The binder covers a surface of bacterial anthranilate synthase component 2 formed by a helix rich in aromatic side chains, together with the strands and loops beside it.

Target sequence: MIILIDNYDSFTYNIYHYLGELGAKVKVYRNDKITIEQIINLKPKSIILSPGPCTPDEAGICIDLVKNLYKKYSILGICLGHQSIGQAFGANIIKCDEIMHGKISKITHYNNKIFNKIKKDFYATRYHSLIIKNSTIHKDFKIIAKTKNNIIMGIAHKRYELYGLQFHPESIGSEDGKQIFKNYLKIINYDS

Starting sequence of the 64-residue minibinder: MVKEMAEEMYRKAKNGEINYRELLKALKRVGQQYQRYFNQLSEKEKEEIYEIGYKALMELEKLQ

Computed backbone of the complex, before any changes:
Amino acid sequence: MIILIDNYDSFTYNIYHYLGELGAKVKVYRNDKITIEQIINLKPKSIILSPGPCTPDEAGICIDLVKNLYKKYSILGICLGHQSIGQAFGANIIKCDEIMHGKISKITHYNNKIFNKIKKDFYATRYHSLIIKNSTIHKDFKIIAKTKNNIIMGIAHKRYELYGLQFHPESIGSEDGKQIFKNYLKIINYDS
Amino acid sequence: MVKEMAEEMYRKAKNGEINYRELLKALKRVGQQYQRYFNQLSEKEKEEIYEIGYKALMELEKLQ
């Protein structure tokens, strides 16, 4: 079973349906309606952090969840969830020069296993005004995807299965979104 | 209209008119239309669609 932390955003439903189509059992909790202890007692296979409004400071349990559980459970963060992972490790979350309201961008990845069977240059939808400041990313993370103008689009911890994606793989404008979720389920050895 | 689609989805889920696979497909359709019209929806409309969709999602979890 996968816990999906909902940051009060309808894009959570897109994540849910892709995981459901792939055969995953998913339980959704709002970011302010579950505790660290409750998550541990549920014994999830992994945890996914949804997109959402505002900043990681307003994302309920997300930062604390990452800090306390990243060694115990795999975590995948999307958009706000990605930013929460970065901030949990001391990165600065700053305004992007261009606010993205559903625009499609070309993203280059650097062959992380979450991008297996995905073209090196692929297209994905972005819905964000905030980004991780490149110079502040923690030394224990690799940058696994970027735009041409050097905006971080993906990060992965060097030792733990802890991933952040700034773009929206759950979006219909993201060419390979379902494949990314399939790759993630393989990484965590999800057998349904 | 995205809101009307979400309301119909929730009504069917609440009334037991739809199974898990059908509701999952309906959730997909609502999500796609929400995305398609995202820039045309007011903040109030986005909040309303979120709340309706959340209720439908809770019904979907009961069917798992």

The binder's helix 2 runs from target His17 and Glu21 across Phe11 to Tyr127 and Ser171, while its helix 3 lies along target Tyr13, Tyr16 and Arg30. All structures and outcomes here are computed, reflecting the predicted quality of the interface without support from experiment. Each mutant is compared with the parent sequence, meaning the best design so far.

## Mutant 1: Y34S

Y34S, in helix 2, is predicted to bind worse. The binder's Tyr34 rests against target Ser10 and Phe11, whereas serine only grazes Ser10, and binder Gln35, Glu61 and Gln64 also lose contacts. Serine is probably too small to cover the patch the ring occupies.

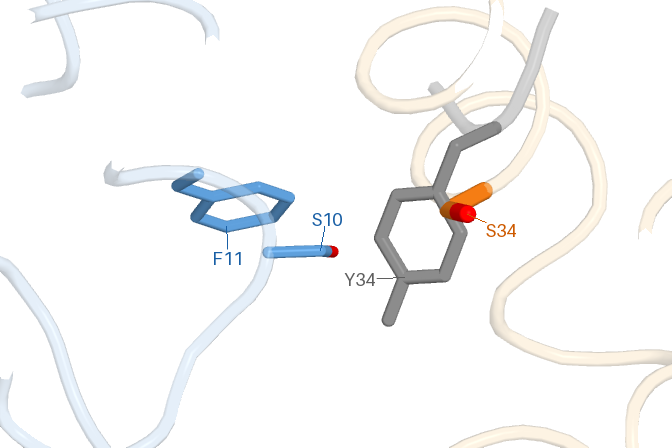
Y34S with target Ser10 and Phe11, showing the old side chain in gray, the new one in orange and target residues in blue. The close-ups each come from a single predicted structure, whose polar contacts are dashed; the description keeps to bonds found in a majority of the models.

## Mutant 2: Y54D

With Y54D, in helix 3, predicted affinity falls sharply. Binder Tyr54 lies against target Arg30 and makes a backbone hydrogen bond to target Tyr13, but the mutant has no reliable bound structure. Although aspartate could pair with arginine, this site seems to need the broad face of a ring.

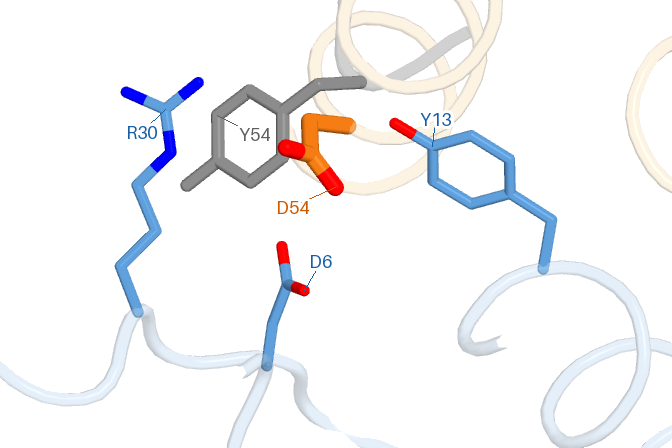
Y54D laid onto the parent's pose, with target Asp6, Tyr13 and Arg30.

## Mutant 3: Y50Q/E61F

Y50Q/E61F, both in helix 3, is expected to be a much weaker binder. Binder Tyr50 hydrogen-bonds to target Asp6 and Arg30 and nestles among Tyr8, Asp9 and Tyr13, while binder Glu61 touches target Lys27 and bonds to the backbone of Val28. The mutant cannot be placed confidently, and this pair alone cannot show which replacement is responsible.

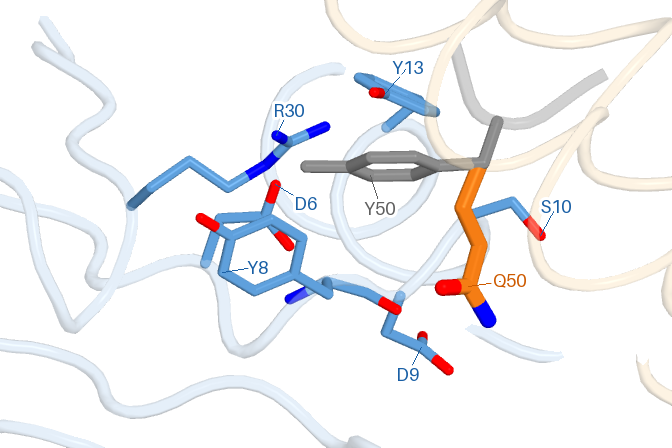
Y50Q among target Asp6, Tyr8, Asp9, Tyr13 and Arg30.

## Mutant 4: I49V

The helix 3 replacement I49V is predicted to be tolerated, and the parent sequence stays. Isoleucine just brushes target Ser10, and valine brushes Ser10 and Tyr13. Both are branched and nonpolar, so removing one carbon at the interface's edge probably changes little.

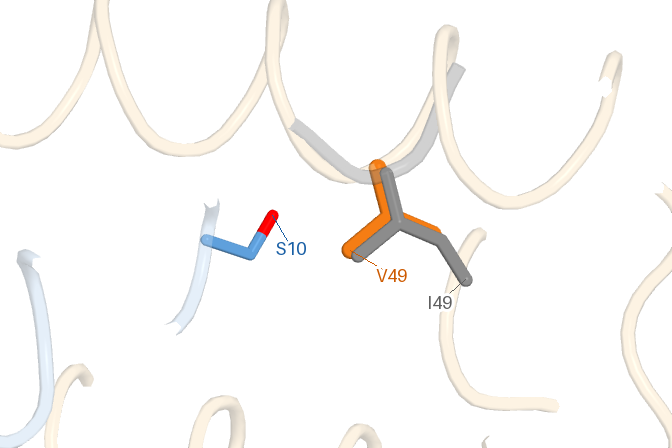
I49V beside target Ser10.

## Mutant 5: Y50R/E61L

Y50R/E61L is predicted to be severely damaging, and no dependable complex emerges. Arginine may fit poorly where binder Tyr50 bridges target Asp6 and the positively charged Arg30. Leucine's side chain cannot reproduce the bond from binder Glu61 to the backbone of target Val28. Again, the two effects cannot be separated.

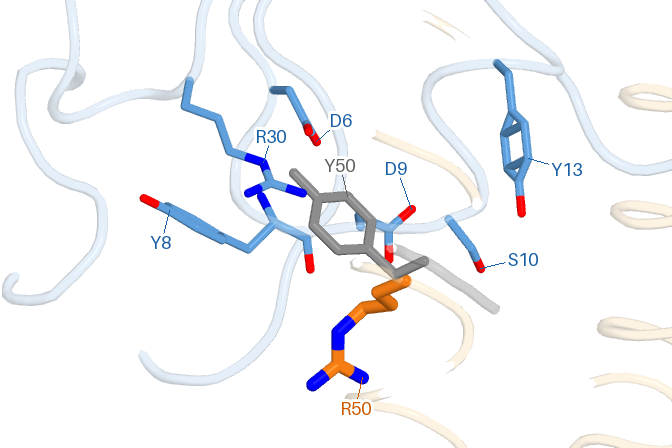
Y50R with target Asp6, Tyr8, Asp9, Tyr13 and Arg30.

## Mutant 6: G53I

Predicted affinity holds about level with G53I, in helix 3, which is not kept. Glycine scarcely meets target Tyr13, and isoleucine adds only a glancing contact with Ser10. Elsewhere, binder Leu24 loses its packing against target Tyr16, His17 and Gly20. There appears to be room for a larger residue, but little for it to grip.

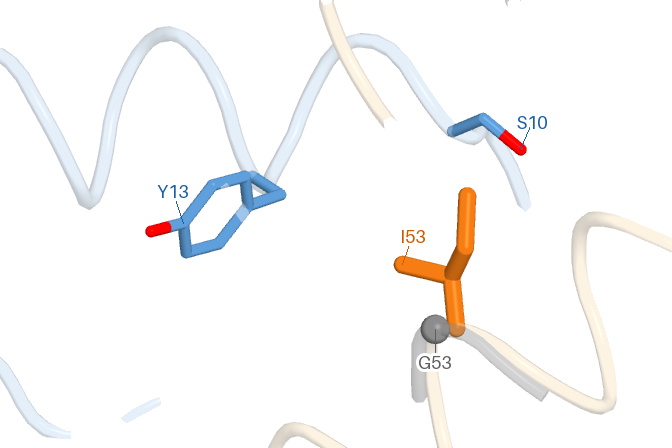
G53I near target Ser10 and Tyr13.

## Mutant 7: Q35E

Q35E, in helix 2, is predicted to bind better and enters the parent sequence. Binder Gln35 sits against target Tyr127, Ser171 and Ile172, hydrogen-bonding to Ser171 and the Ile172 backbone. Glutamate preserves all of this, while adding a hydrogen bond to Tyr127 and packing against Phe11. The two side chains have nearly the same shape, but both oxygens of a carboxylate accept hydrogen bonds, which plausibly suits a site lined with hydroxyl groups.

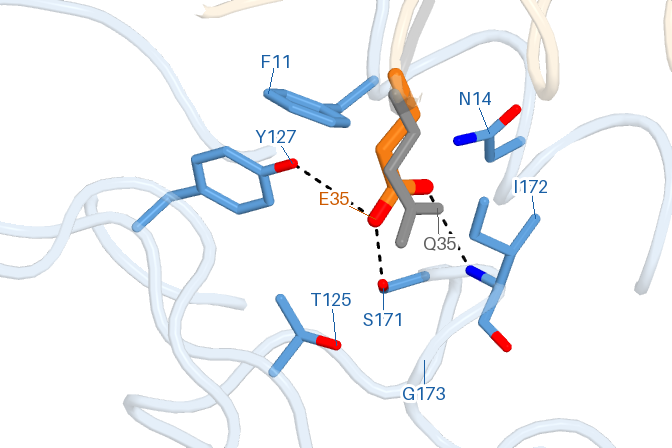
Q35E surrounded by target Phe11, Asn14, Tyr127, Ser171 and Ile172.

## Mutant 8: R29E

R29E, a charge reversal in helix 2, is predicted to be tolerated but is not carried forward. Neither arginine nor glutamate keeps a lasting contact with the target, which probably explains the indifference.

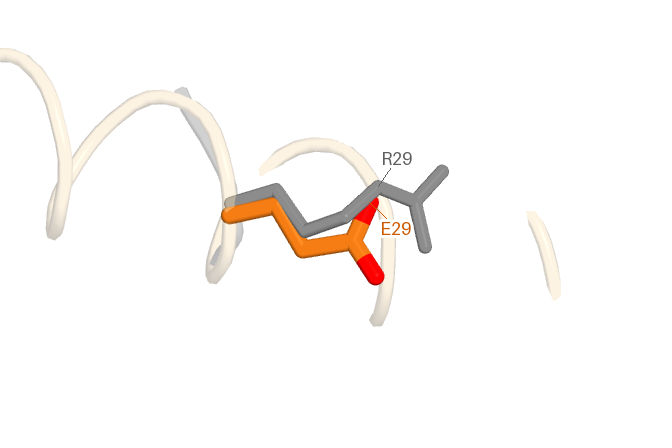
R29E, with no target residue near enough to draw.

## Mutant 9: E61F

On its own, E61F is predicted to bind far worse. Binder Glu61 hydrogen-bonds to the backbone of target Val28, and with phenylalanine there is no convincing bound arrangement. A bulky nonpolar ring may be a poor match for this polar strand edge. This replacement could account for the result of Y50Q/E61F, leaving the effect of Y50Q unknown.

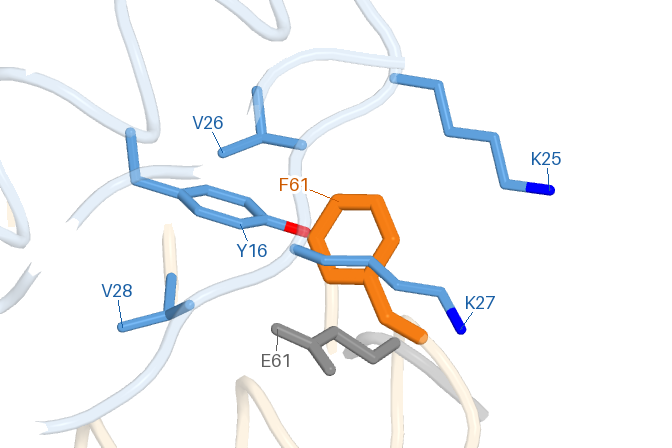
E61F laid onto the parent's pose, with target Tyr16, Lys27 and Val28.

## Mutant 10: L27E/R36M

Predicted affinity falls with L27E/R36M, both in helix 2. Binder Leu27 lies against target Tyr13 and Tyr16, but glutamate retains only Tyr13. Binder Glu61 gains packing with target Tyr16, and binder Glu35 loses its packing with target Tyr127. Position 36 has no stable contact before or after, so a charge placed among aromatic rings is the likelier cause, though it is not tested alone.

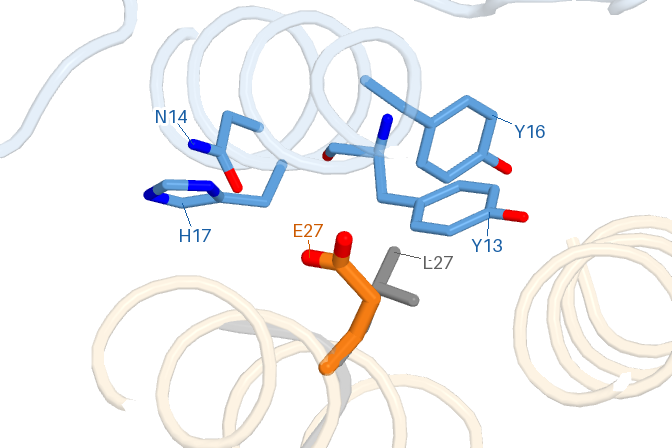
L27E facing target Tyr13, Asn14, Tyr16 and His17.

## Mutant 11: Y54E

Y54E is expected to give a far weaker binder. The contacts of binder Tyr54 with target Tyr13 and Arg30 give way to an uncertain placement of the whole binder. Glutamate reaches farther than aspartate yet fares similarly, suggesting that negative charge cannot substitute for the ring's packing.

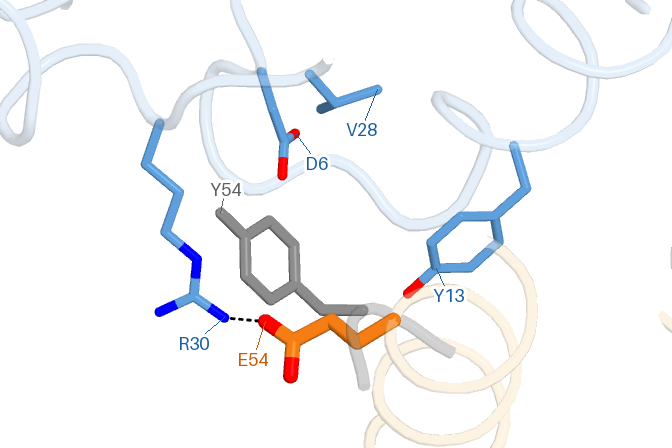
Y54E with target Asp6, Tyr13, Val28 and Arg30.

## Mutant 12: I49Q

I49Q is predicted to be highly damaging. Binder Ile49 only skims target Ser10 and Tyr13, so its contacts do not explain why the mutant lacks a trustworthy pose. Since valine is tolerated, nonpolar character here may help the binder hold its shape.

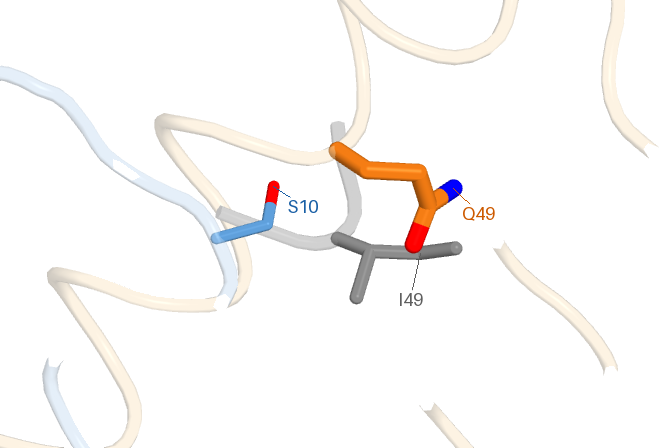
I49Q next to target Ser10.

## Mutant 13: K14E

With K14E, in helix 1, predicted affinity falls steeply. Binder Lys14 has no persistent contact with the target, yet the mutant cannot be positioned reliably. The contacts offer no explanation, although an effect on the binder's own fold is possible.

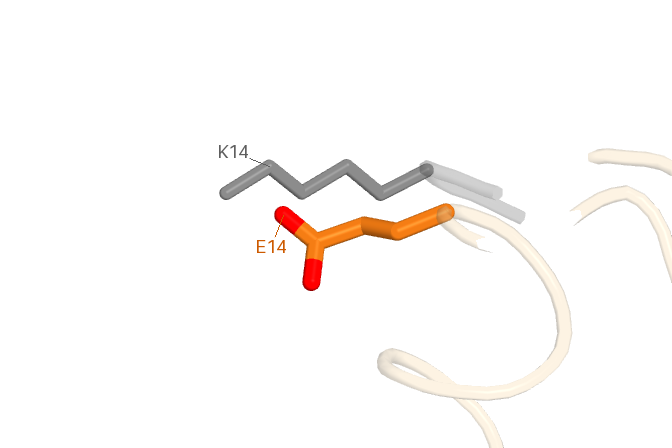
K14E laid onto the parent's pose, with no target residue close enough to show.

## Mutant 14: L57V

L57V, in helix 3, is predicted to be advantageous and joins Q35E in the parent sequence. Valine meets the same target residues as leucine: Tyr13, Tyr16 and Val28. Elsewhere, binder Tyr34 gains packing against target Phe11, while binder Leu27 and Glu35 lose theirs against target Tyr16 and Tyr127, respectively. The shorter side chain may let the helices settle differently, but these exchanges give no clear reason for the gain.

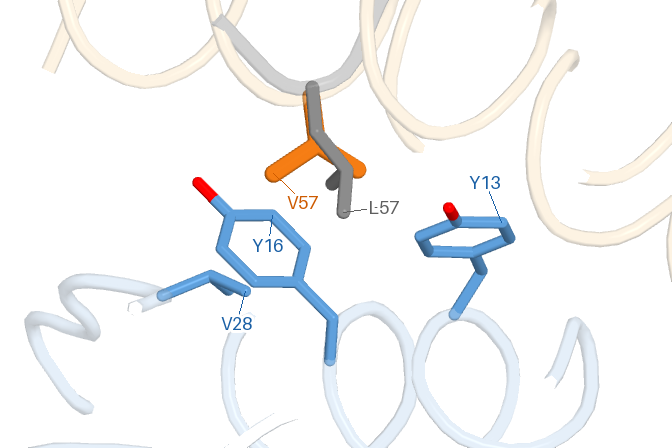
L57V against target Tyr13, Tyr16 and Val28.

## Mutant 15: F38W

F38W, in helix 2, is predicted to bind about as well as the parent sequence, which is retained. Binder Phe38 contacts target Phe11 and Tyr127, and tryptophan also reaches His101. Extra aromatic surface here apparently brings no net benefit.

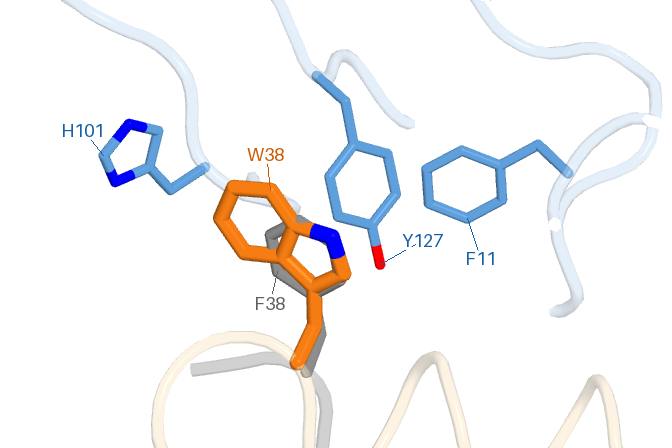
F38W with target Phe11, His101 and Tyr127.

## Mutant 16: F38V/L60F

Predicted affinity rises with F38V/L60F, and both replacements are carried forward. Binder Val38 stays against target Tyr127 but gives up Phe11. In helix 3, binder Leu60 touches target Tyr16, whereas Phe60 has no consistent partner.

Binder Leu27 now packs against target Tyr16 and His17, and binder Tyr50 gains a backbone hydrogen bond to target Ser10. Meanwhile, binder Val57 releases target Val28, and binder Glu61 releases target Lys27 and Val28. The binder may be seating itself more on the target's helix and less on the strand, but neither replacement can be credited alone.

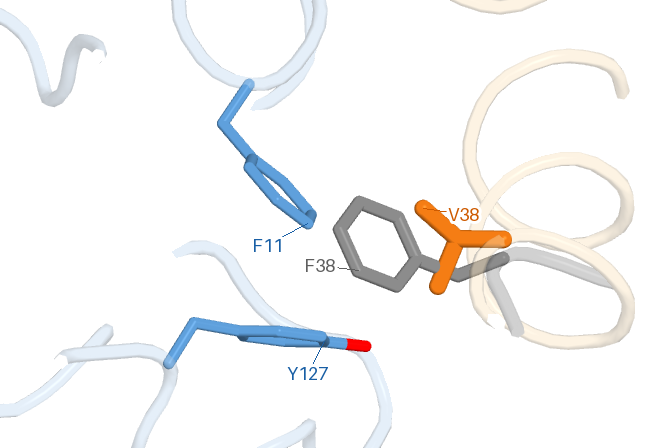
F38V beside target Phe11 and Tyr127.

## Mutant 17: G31M/E35I

G31M/E35I, both in helix 2, is predicted to bind much worse. Binder Gly31 hardly reaches target Asn14, whereas methionine spreads over Ser10, Phe11, Tyr13 and Asn14. At binder position 35, isoleucine keeps only the contact with target Phe11, losing glutamate's hydrogen bonds to Asn14, Tyr127, Ser171 and the Ile172 backbone. Binder Leu27 also parts from target His17. The lost polar network may outweigh the added packing, or methionine may crowd the interface.

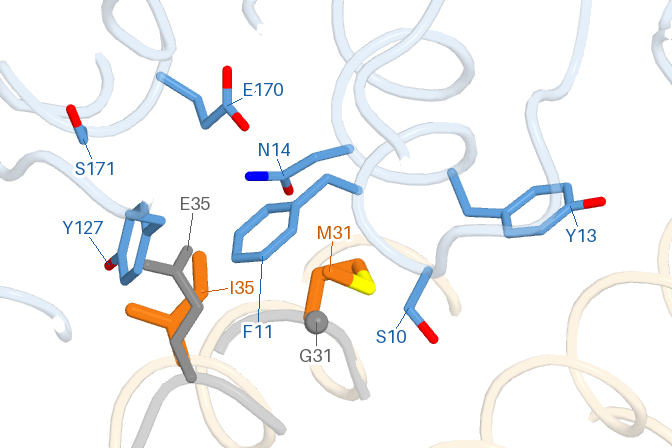
G31M/E35I with target Ser10, Phe11, Tyr13, Asn14, Tyr127 and Ser171.

## What the predictions favor

The best design is mutant 16, which carries Q35E/F38V/L57V/L60F and is predicted to bind far better than the starting design.

Final sequence: MVKEMAEEMYRKAKNGEINYRELLKALKRVGQQYERYVNQLSEKEKEEIYEIGYKAVMEFEKLQ

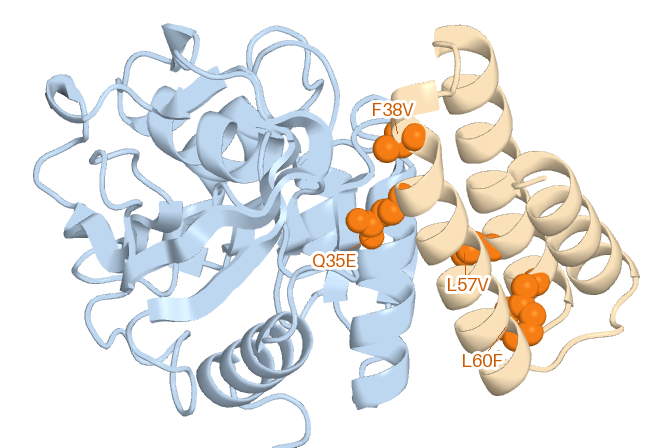
The final complex, with the target in pale blue, the binder in pale orange and side chains that differ from the start as orange spheres.

On helix 2, the predictions favor glutamate at position 35, hydrogen-bonded to target Asn14, Tyr127, Ser171 and the Ile172 backbone. Beside it, binder Tyr34 covers target Ser10 and Phe11, and the nonpolar binder Leu24 and Leu27 cover target Tyr16 and His17. Position 38 need not be large, since valine serves against target Tyr127, at least in combination with binder Phe60.

On helix 3, they favor aromatic residues around target Tyr13 and Arg30. The case for binder Tyr54 rests on single replacements, while binder Tyr50, which bridges target Asp6 and Arg30, is changed only alongside position 61. Position 57 does best with a compact valine, and position 61 with glutamate, which ends up hydrogen-bonded to target Tyr16. Salt bridges from binder Lys28 to target Glu21 and from binder Glu51 to target Arg30 also feature, though no mutant tests them.

The predictions argue against serine at binder position 34, acids at 54, glutamine at 49, phenylalanine at 61 and glutamate at 14, even though that last position lies off the interface. Less directly, they discourage a charge at 27 and trading the hydrogen bonds at 35 for nonpolar bulk.